# Minibinder variants against a bacterial cold-shock protein

Target, a bacterial cold-shock protein: MAKGTIKKLVGDRGFGFIQQEDGTDLFFHRSQVMGTDFDSLNEGQAVSYEKARDPRRNKENAEKVTPA

Starting minibinder: SDEEVEEVIKDLKEAIKKAKKRFARPSPDEAEVIEDLKTAREFAKEALEKGSATLLDWADSVINKVMNRLDELGEEKLKEIVTNVYNKAARALQ

Modelled complex:
């Protein structure tokens, strides 16, 4: 489990971006939000997540996004 | 470079046009493709205006989402177009 901060929410499209501890950002989809509703999340909120890499794509995403 | 980002913006406009033509009466999943391409284009435009690698990286992430959706929909021609845009955005981030 990694920790980060929600940097951007694109609420009408159901995704957002988490700023990681190293300063880089990870994309997450609303389907990966656990323990709360996506619509209850706020920019600046601390979250825990797992990094995932799609082996078919060269892009990492956040999964199992949970309020910290 | 700014020129590479301008090409991404232009290519996204063309991808949106082709998707609208392909999906004349879109299902919810097809409508999401069109709207996500528009979102990516807006991030790329803001990236150009502000000189922001962060905004361009966000655009690239949304383009990747569209690629995955088009793959699931079996839309090989649109997927190829959007994949080319993804690769251009990735090069522009270097």
């Amino acid at each position: 489990m990694a920790k980060g901060t929600i940097k951007k929410l694109v609420g009408d499209r159901g995704f957002g971006f988490i700023q990681q501890e190293d300063g880089t950002d990870l994309f997450f989809h609303r389907s990966q939000v656990m323990g709360t509703d996506f619509d209850s999340l706020n920019e600046g909120q601390a979250v825990s997540y797992e990094k995932a890499r799609d082996p078919r794509r060269n892009k990492e995403n956040a999964e199992k996004v949970t309020p910290a | 470079s700014d020129e590479e980002v301008e090409e991404v913006i232009k290519d996204l406009k063309e991808a949106i046009k082709k998707a609208k033509k392909r999906f004349a009466r879109p299902s919810p999943d097809e409508a999401e493709v069109i709207e996500d391409l528009k979102t990516a284009r807006e991030f790329a435009k803001e990236a150009l205006e502000k000189g922001s690698a962060t905004l361009l990286d966000w655009a690239d992430s949304v383009i990747n989402k569209v690629m995955n959706r088009l793959d699931e929909l079996g839309e090989e021609k649109l997927k190829e177009i959007v994949t080319n845009v993804y690769n251009k955005a990735a090069r522009a981030l270097q």

All structures here are computed rather than measured, as is every judgment of whether a change helps, harms or preserves binding.

1. Under W58L and K65F, predicted binding to the target is far worse. In the starting design, both positions lie on binder helix 3. Trp58 rests against the target's Lys7, Lys8 and Phe17 and hydrogen-bonds to its Asp25, while Lys65 lies across target Phe15 and Phe27. The mutant cannot be placed reliably on the target. Leucine has neither a ring nor a side-chain hydrogen-bond donor, which may matter, but this pair cannot assign the loss to either substitution. The starting design remains the current lead.

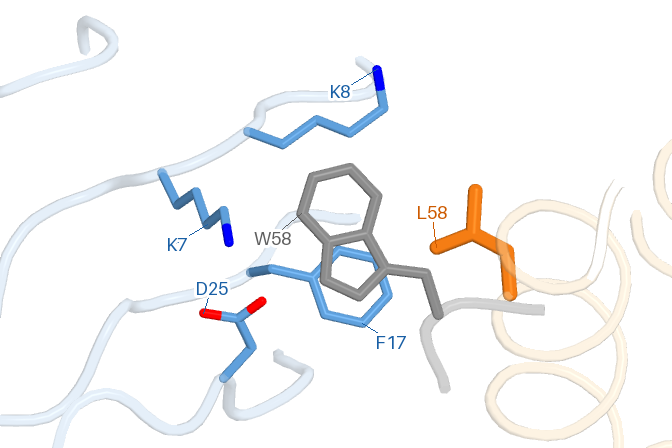
W58L, with the old side chain in gray, the new one in orange, and target Lys7, Lys8, Phe17 and Asp25 in blue. Each close-up shows one of several predicted models, with close polar atoms joined by dashes; the discussion ignores those that don't recur across predictions.

2. Taken together, S61R and N64T appear to disfavor binding in the model. On helix 3 of the current lead, Ser61 fits against target Phe17, Phe27 and Lys59, and Asn64 also leans on that lysine. No dependable binding arrangement emerges for the mutant. Arginine may be too large for the serine's place and would bring positive charge near the lysine, though the threonine could also contribute. Neither substitution is kept.

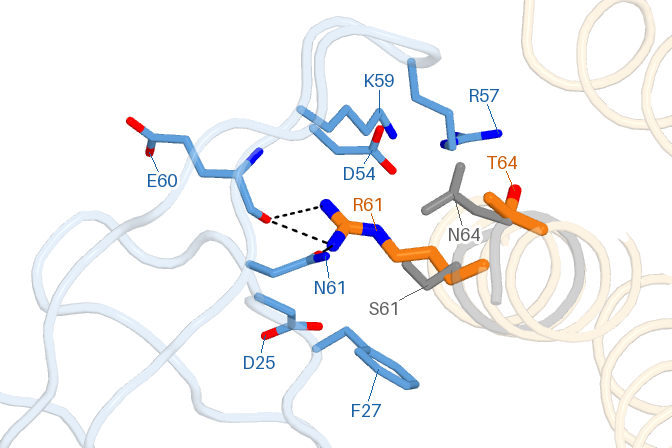
S61R and N64T, with nearby target residues including Phe27, Asp54, Arg57 and Lys59.

3. With E35V and D36P, the modelled association seems to deteriorate sharply. Before the change, Glu35 on binder helix 2 lies against target Arg13, and the adjacent Asp36 only grazes target Arg13 and Phe15. The mutant's position is too uncertain for its contacts to be read. Proline inside a helix interrupts backbone hydrogen bonding, so a distorted helix is plausible, but its effect cannot be separated from the valine's. Both are dropped.

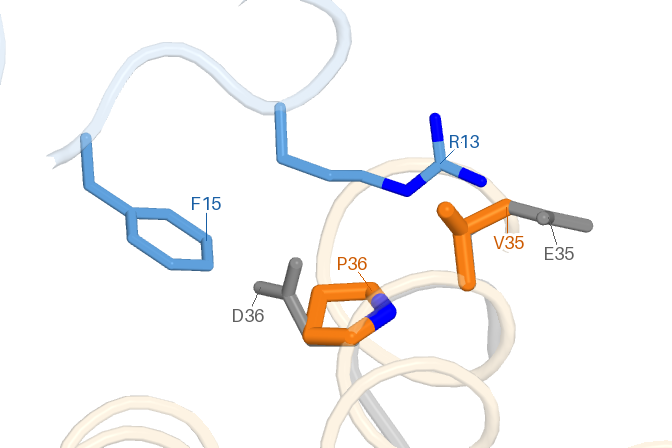
E35V and D36P, laid onto the earlier design's pose beside target Arg13 and Phe15.

4. With D57E included, the binder is expected to track the current lead closely. Asp57 on binder helix 3 forms a salt bridge with target Lys59, whereas the longer glutamate makes only marginal contact with it. Elsewhere, the binder's Thr39 and the backbone of its Glu35 gain hydrogen bonds to target Arg13. These may offset the lost bridge, or the bridge may contribute little. Asp57 stays.

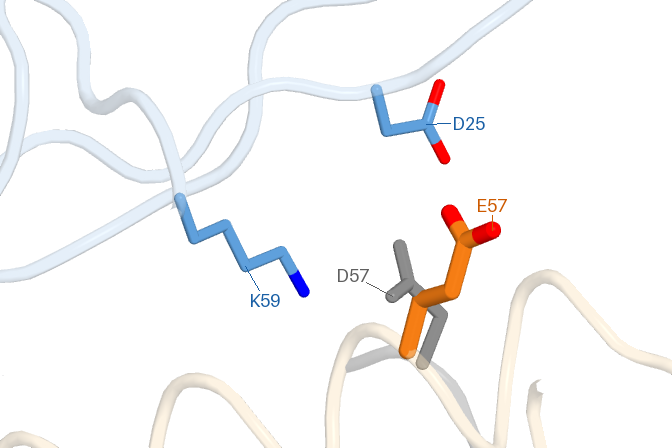
D57E beside target Asp25 and Lys59.

5. Owing to F43L and N64F, the complex is predicted to weaken greatly. In the current lead, Phe43 on helix 2 meets target Phe17, and Asn64 on helix 3 sits against target Lys59. The mutant has no trustworthy bound structure. It removes a contact between aromatic rings and puts a bulky nonpolar group by a charged part of the target, either of which could be costly. The lead is unchanged.

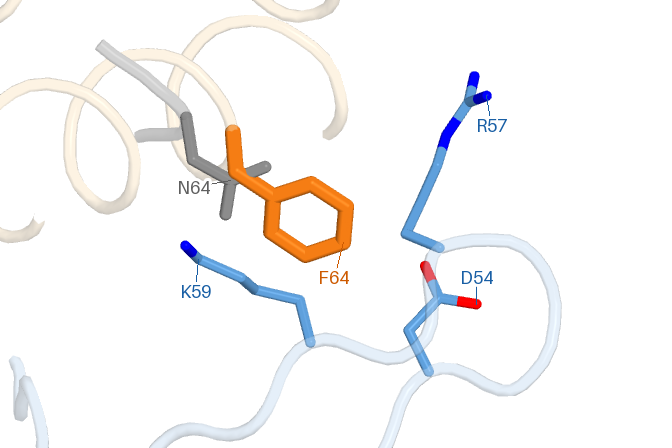
N64F among target Asp54, Arg57 and Lys59.

6. Under E35D, computed binding is essentially unaffected. The shorter acid on binder helix 2 still rests against target Arg13, suggesting that either length serves here. Farther away, binder Asn64 and Asn68 gain hydrogen bonds to target Asp54, and binder Tyr86 settles against target Arg57. These additions bring no clear advantage, and the substitution is not carried forward.

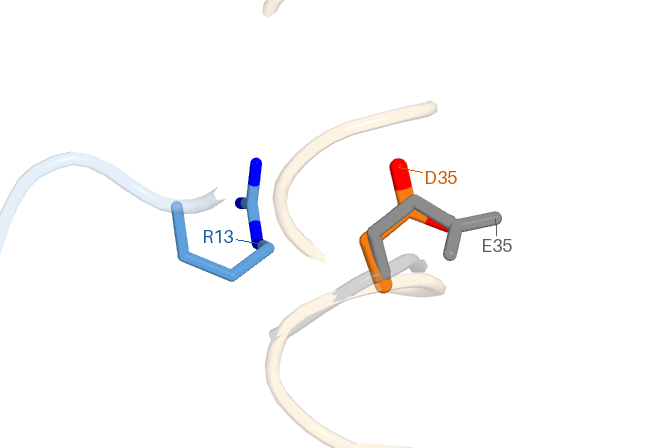
E35D next to target Arg13.

7. Taken as a pair, D60S and M67G appear to favor binding in the prediction. Both are on binder helix 3. Ser60 gives up the aspartate's salt bridge and only brushes target Lys59. Met67 had no consistent partner, and Gly67 comes just within reach of target Arg57. Between them, binder Asn64 now hydrogen-bonds to target Asp54 and Arg57 and lies against the arginine. Smaller side chains may let this stretch of helix fit the target better, though neither can be credited alone. This mutant becomes the current lead.

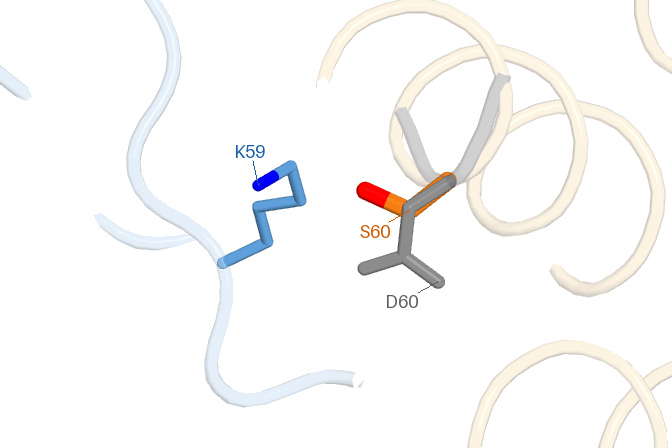
D60S beside target Lys59.

8. With K65F, the predicted association improves greatly. Lys65 on binder helix 3 lay over target Phe15 and Phe27, and the phenylalanine lies against target Phe27 and His29. Binder Thr39 picks up contact with target Phe15, while packing is lost between binder Ser61 and target Phe17 and between binder Asn64 and target Arg57. A ring probably suits this exposed aromatic surface better than a flexible, charged chain. The result also points to W58L as the likelier liability in the first mutant, although the background differs. K65F joins the lead.

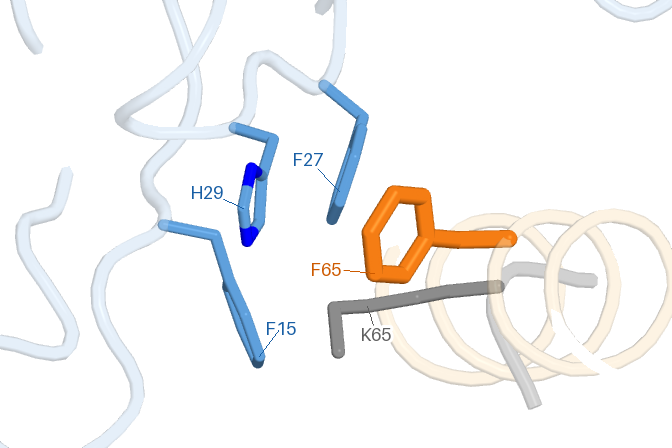
K65F with target Phe15, Phe27 and His29.

9. Carrying S60E and V62F, the binder is expected to fall far short of the current lead. On binder helix 3, Glu60 makes a salt bridge to target Lys59 where the lead's serine has a hydrogen bond. Val62 touched target Phe15 and Phe27, whereas Phe62 reaches target Val10, Phe15 and Phe17. Binder Phe43 shifts from target Phe17 to Val10, and binder Asp36 replaces Thr39 against target Phe15. The larger ring may be displacing helix 2, though the restored acid could share the blame. Neither is kept.

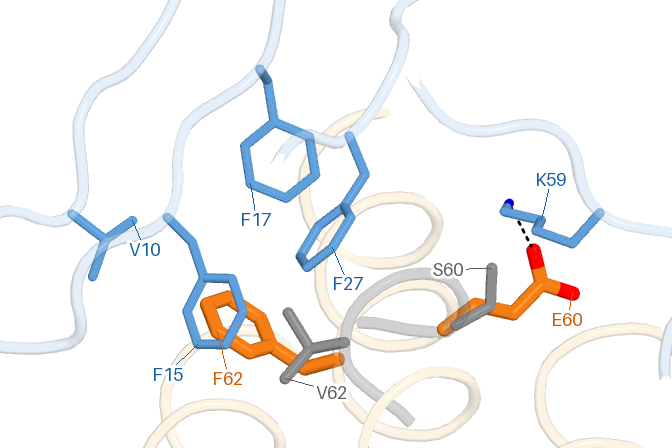
S60E and V62F with target Val10, Phe15, Phe17, Phe27 and Lys59.

10. Owing to F43Y and F65T, the modelled complex weakens. Tyr43 on binder helix 2 preserves the contact with target Phe17. Thr65 on helix 3 still meets target Phe27 but no longer reaches His29. Binder Thr39 also leaves target Phe15, and binder Ser61 loses a hydrogen bond to target Lys59. Reduced coverage of the aromatic surface is a reasonable explanation, although the pair does not isolate it. The current lead stands.

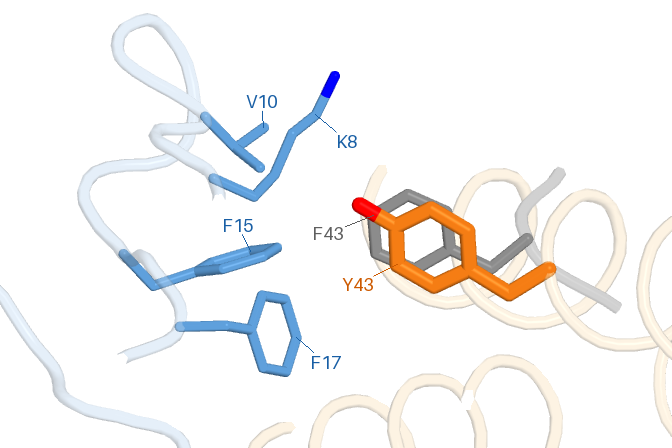
F43Y among target Lys8, Val10, Phe15 and Phe17.

11. Under D57I and F65I, predicted binding is far worse. On binder helix 3, Ile57 cannot form the aspartate's salt bridge and scarcely contacts target Lys59. Ile65 keeps target Phe27 but loses His29, and binder Thr39 again comes off target Phe15. Hydrophobicity alone may not replace the reach of a flat ring, and a nonpolar residue by the target lysine may add to the cost. Both substitutions are set aside.

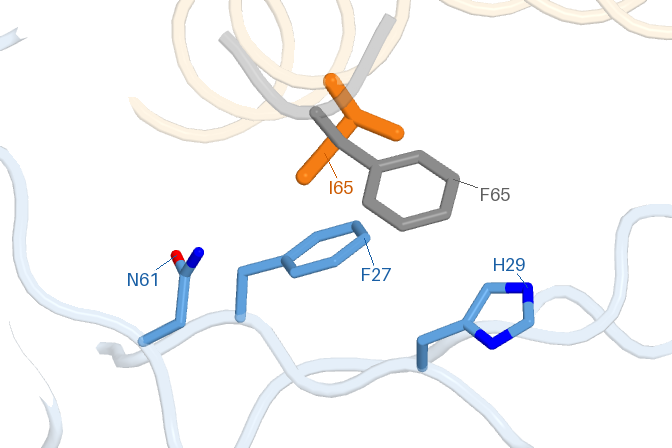
F65I beside target Phe27, His29 and Asn61.

12. Taken together, G67A and K79L are predicted to favor binding. Gly67 on helix 3 has no lasting target contact in the current lead, and Lys79 on helix 4 sits near the similarly charged target Arg56. Both new side chains only skim target Arg57. Binder Trp58 adds packing against target Asp25, while binder Ser61 loses its hydrogen bond to target Lys59. The gain may reflect relief of charge repulsion, alanine's greater preference for a helix, or both. The pair is carried forward in the new lead.

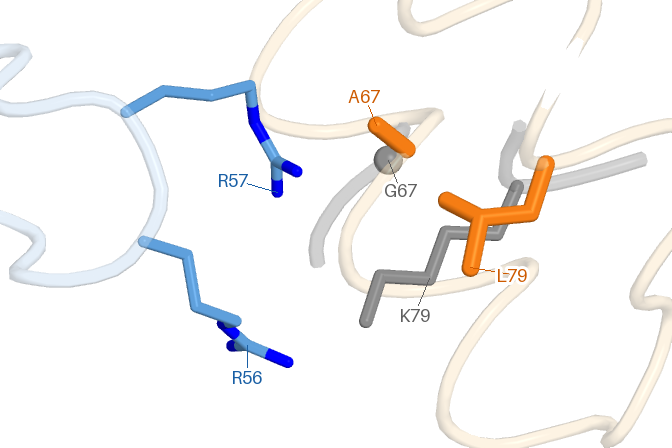
G67A and K79L near target Arg56 and Arg57.

13. With F65T alone, the computed association seems to deteriorate. The phenylalanine on binder helix 3 covered target Phe27 and His29, and threonine retains only a glancing contact with Phe27. Binder Arg69 is no longer close to target Arg13, but easing that repulsion evidently does not compensate. This mutant isolates the value of the ring and suggests that F65T could account for the loss seen when it accompanied F43Y. Phe65 stays.

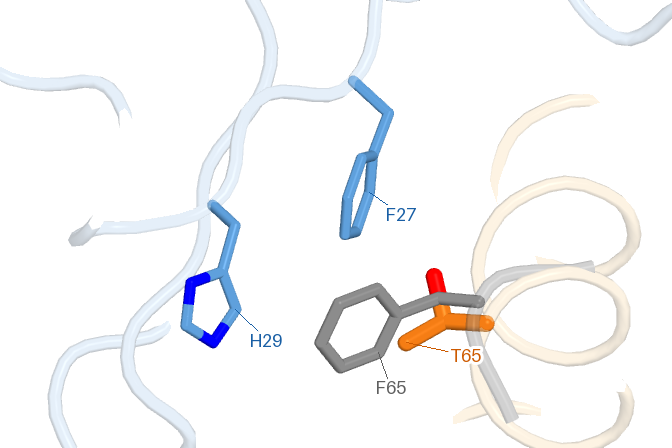
F65T with target Phe27 and His29.

14. With L79E in place, the binder is predicted to perform much like the current lead. Leu79 on binder helix 4 hardly engages target Arg57, whereas glutamate forms a salt bridge with it and binder Thr83 adds a hydrogen bond. The new contacts do not explain the level result, though exposed charge pairs often gain little over contact with water. Leu79 is retained.

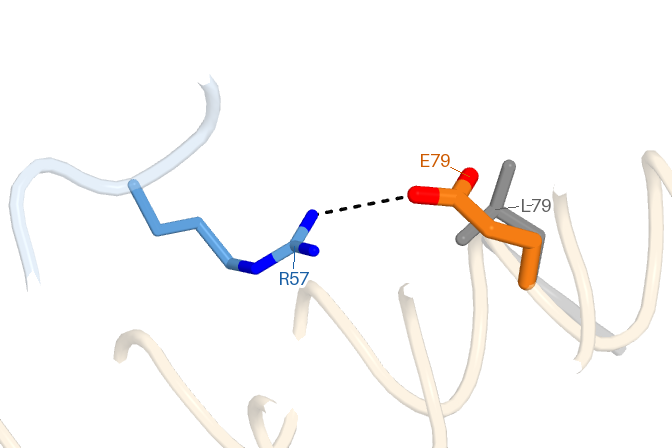
L79E next to target Arg57.

15. After T39I, the complex is expected to hold about as well as before. Thr39 on binder helix 2 rests on target Phe15, and isoleucine keeps that contact while extending to target Arg13. Both side chains branch near the backbone, so that shared shape may matter more than the hydroxyl. The current lead keeps Thr39.

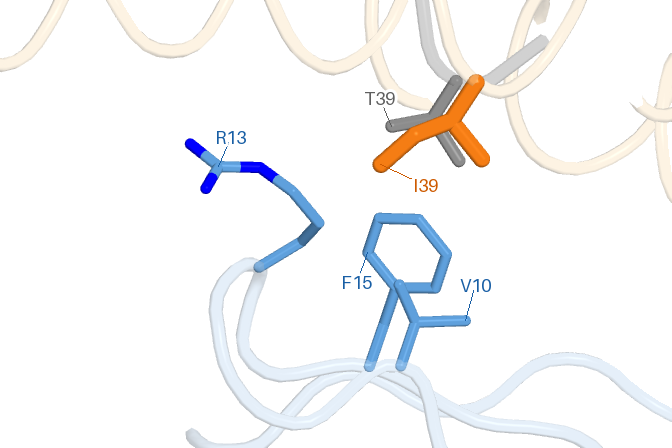
T39I among target Val10, Arg13 and Phe15.

16. Under W58Y, modelled binding is about the same. Tyrosine on binder helix 3 loses the tryptophan's contact with target Lys7, but still lies against target Lys8, Phe17 and Asp25 and hydrogen-bonds to the aspartate. Binder Phe43 gains contact with target Lys8 and Val10. An aromatic ring bearing a hydrogen-bond donor seems sufficient here, and the leucine of the first mutant offers neither feature. Trp58 is kept.

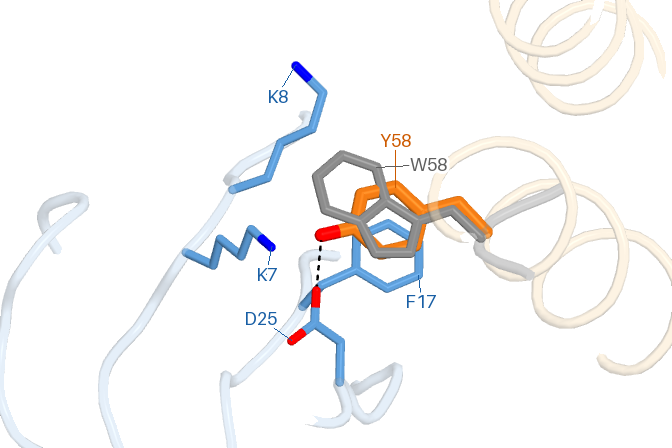
W58Y with target Lys7, Lys8, Phe17 and Asp25.

17. In combination, D57L and N64E appear to disfavor binding strongly in the model. On binder helix 3, Leu57 forfeits the salt bridge to target Lys59. Glu64 lies against target Arg57 and Lys59, but loses the asparagine's hydrogen bonds to target Asp54 and Arg57 and puts negative charge beside that aspartate. Binder Ser60 also loses its hydrogen bond to target Lys59. Disruption of this polar network probably underlies the loss, with each substitution's share unknown. Neither is adopted.

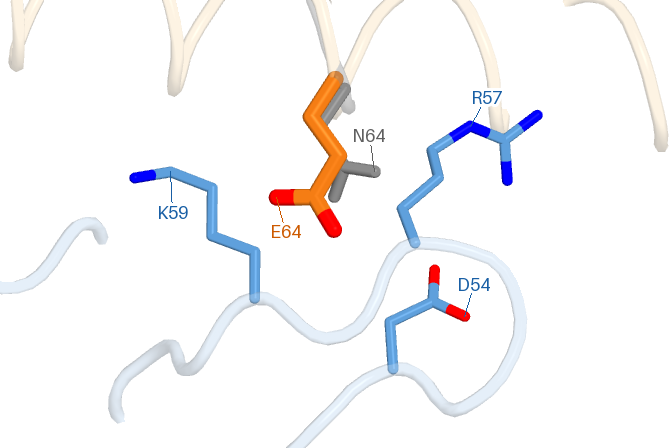
N64E among target Asp54, Arg57 and Lys59.

The best design in the series is mutant 12, which differs from the start by D60S, K65F, M67A and K79L. It is predicted to bind far better than the starting design, and its interface is modelled with confidence.

Final sequence: SDEEVEEVIKDLKEAIKKAKKRFARPSPDEAEVIEDLKTAREFAKEALEKGSATLLDWASSVINFVANRLDELGEEKLLEIVTNVYNKAARALQ

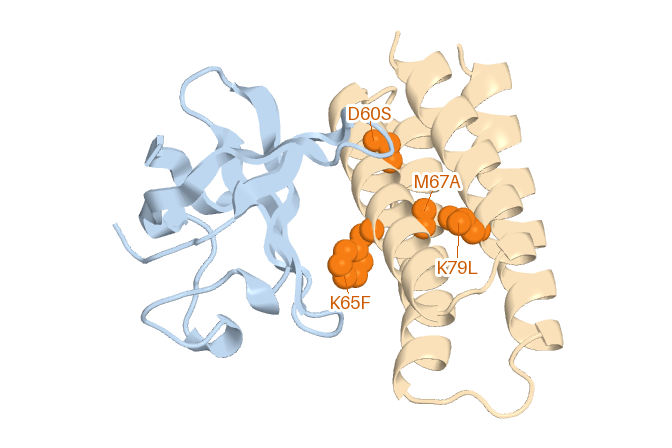
The whole final complex, with the target in pale blue, the binder in pale orange and the side chains that differ from the start as orange spheres.

The predictions favor a binder that covers the aromatic face of the target's strands with helix 3, supported by helix 2. The clearest preference is at binder position 65, where phenylalanine spans target Phe27 and His29 and outperforms both lysine and threonine. Position 58 appears to want a ring that can donate a hydrogen bond to target Asp25, and either tryptophan or tyrosine serves. Binder Phe43 covers target Phe17, while the compact Ser61, Val62 and Thr39 fill in against target Phe27 and Phe15. Isoleucine is also tolerated at position 39.

Around that core, the predictions favor polar partners for the target's charged residues. Binder Asp57 and Ser60 meet target Lys59, and binder Asn64 and Asn68 hydrogen-bond to target Asp54 and Arg57. Binder Asp71 pairs with target Arg56 and binder Tyr86 lies on target Arg57 and Lys59, though these positions, like 68, are untested. Serine at 60, a small residue at 67 and the removal of lysine at 79 all accompany predicted gains, but only in paired substitutions. Leucine and glutamate do about equally well at 79, so an added salt bridge need not improve predicted binding.

The change most clearly to avoid is loss of the ring at binder position 65. On the less direct evidence of double mutants, the predictions also discourage leucine at 43 or 58, bulky residues at 61 or 62, nonpolar residues at 57, replacement of Asn64, and proline within helix 2.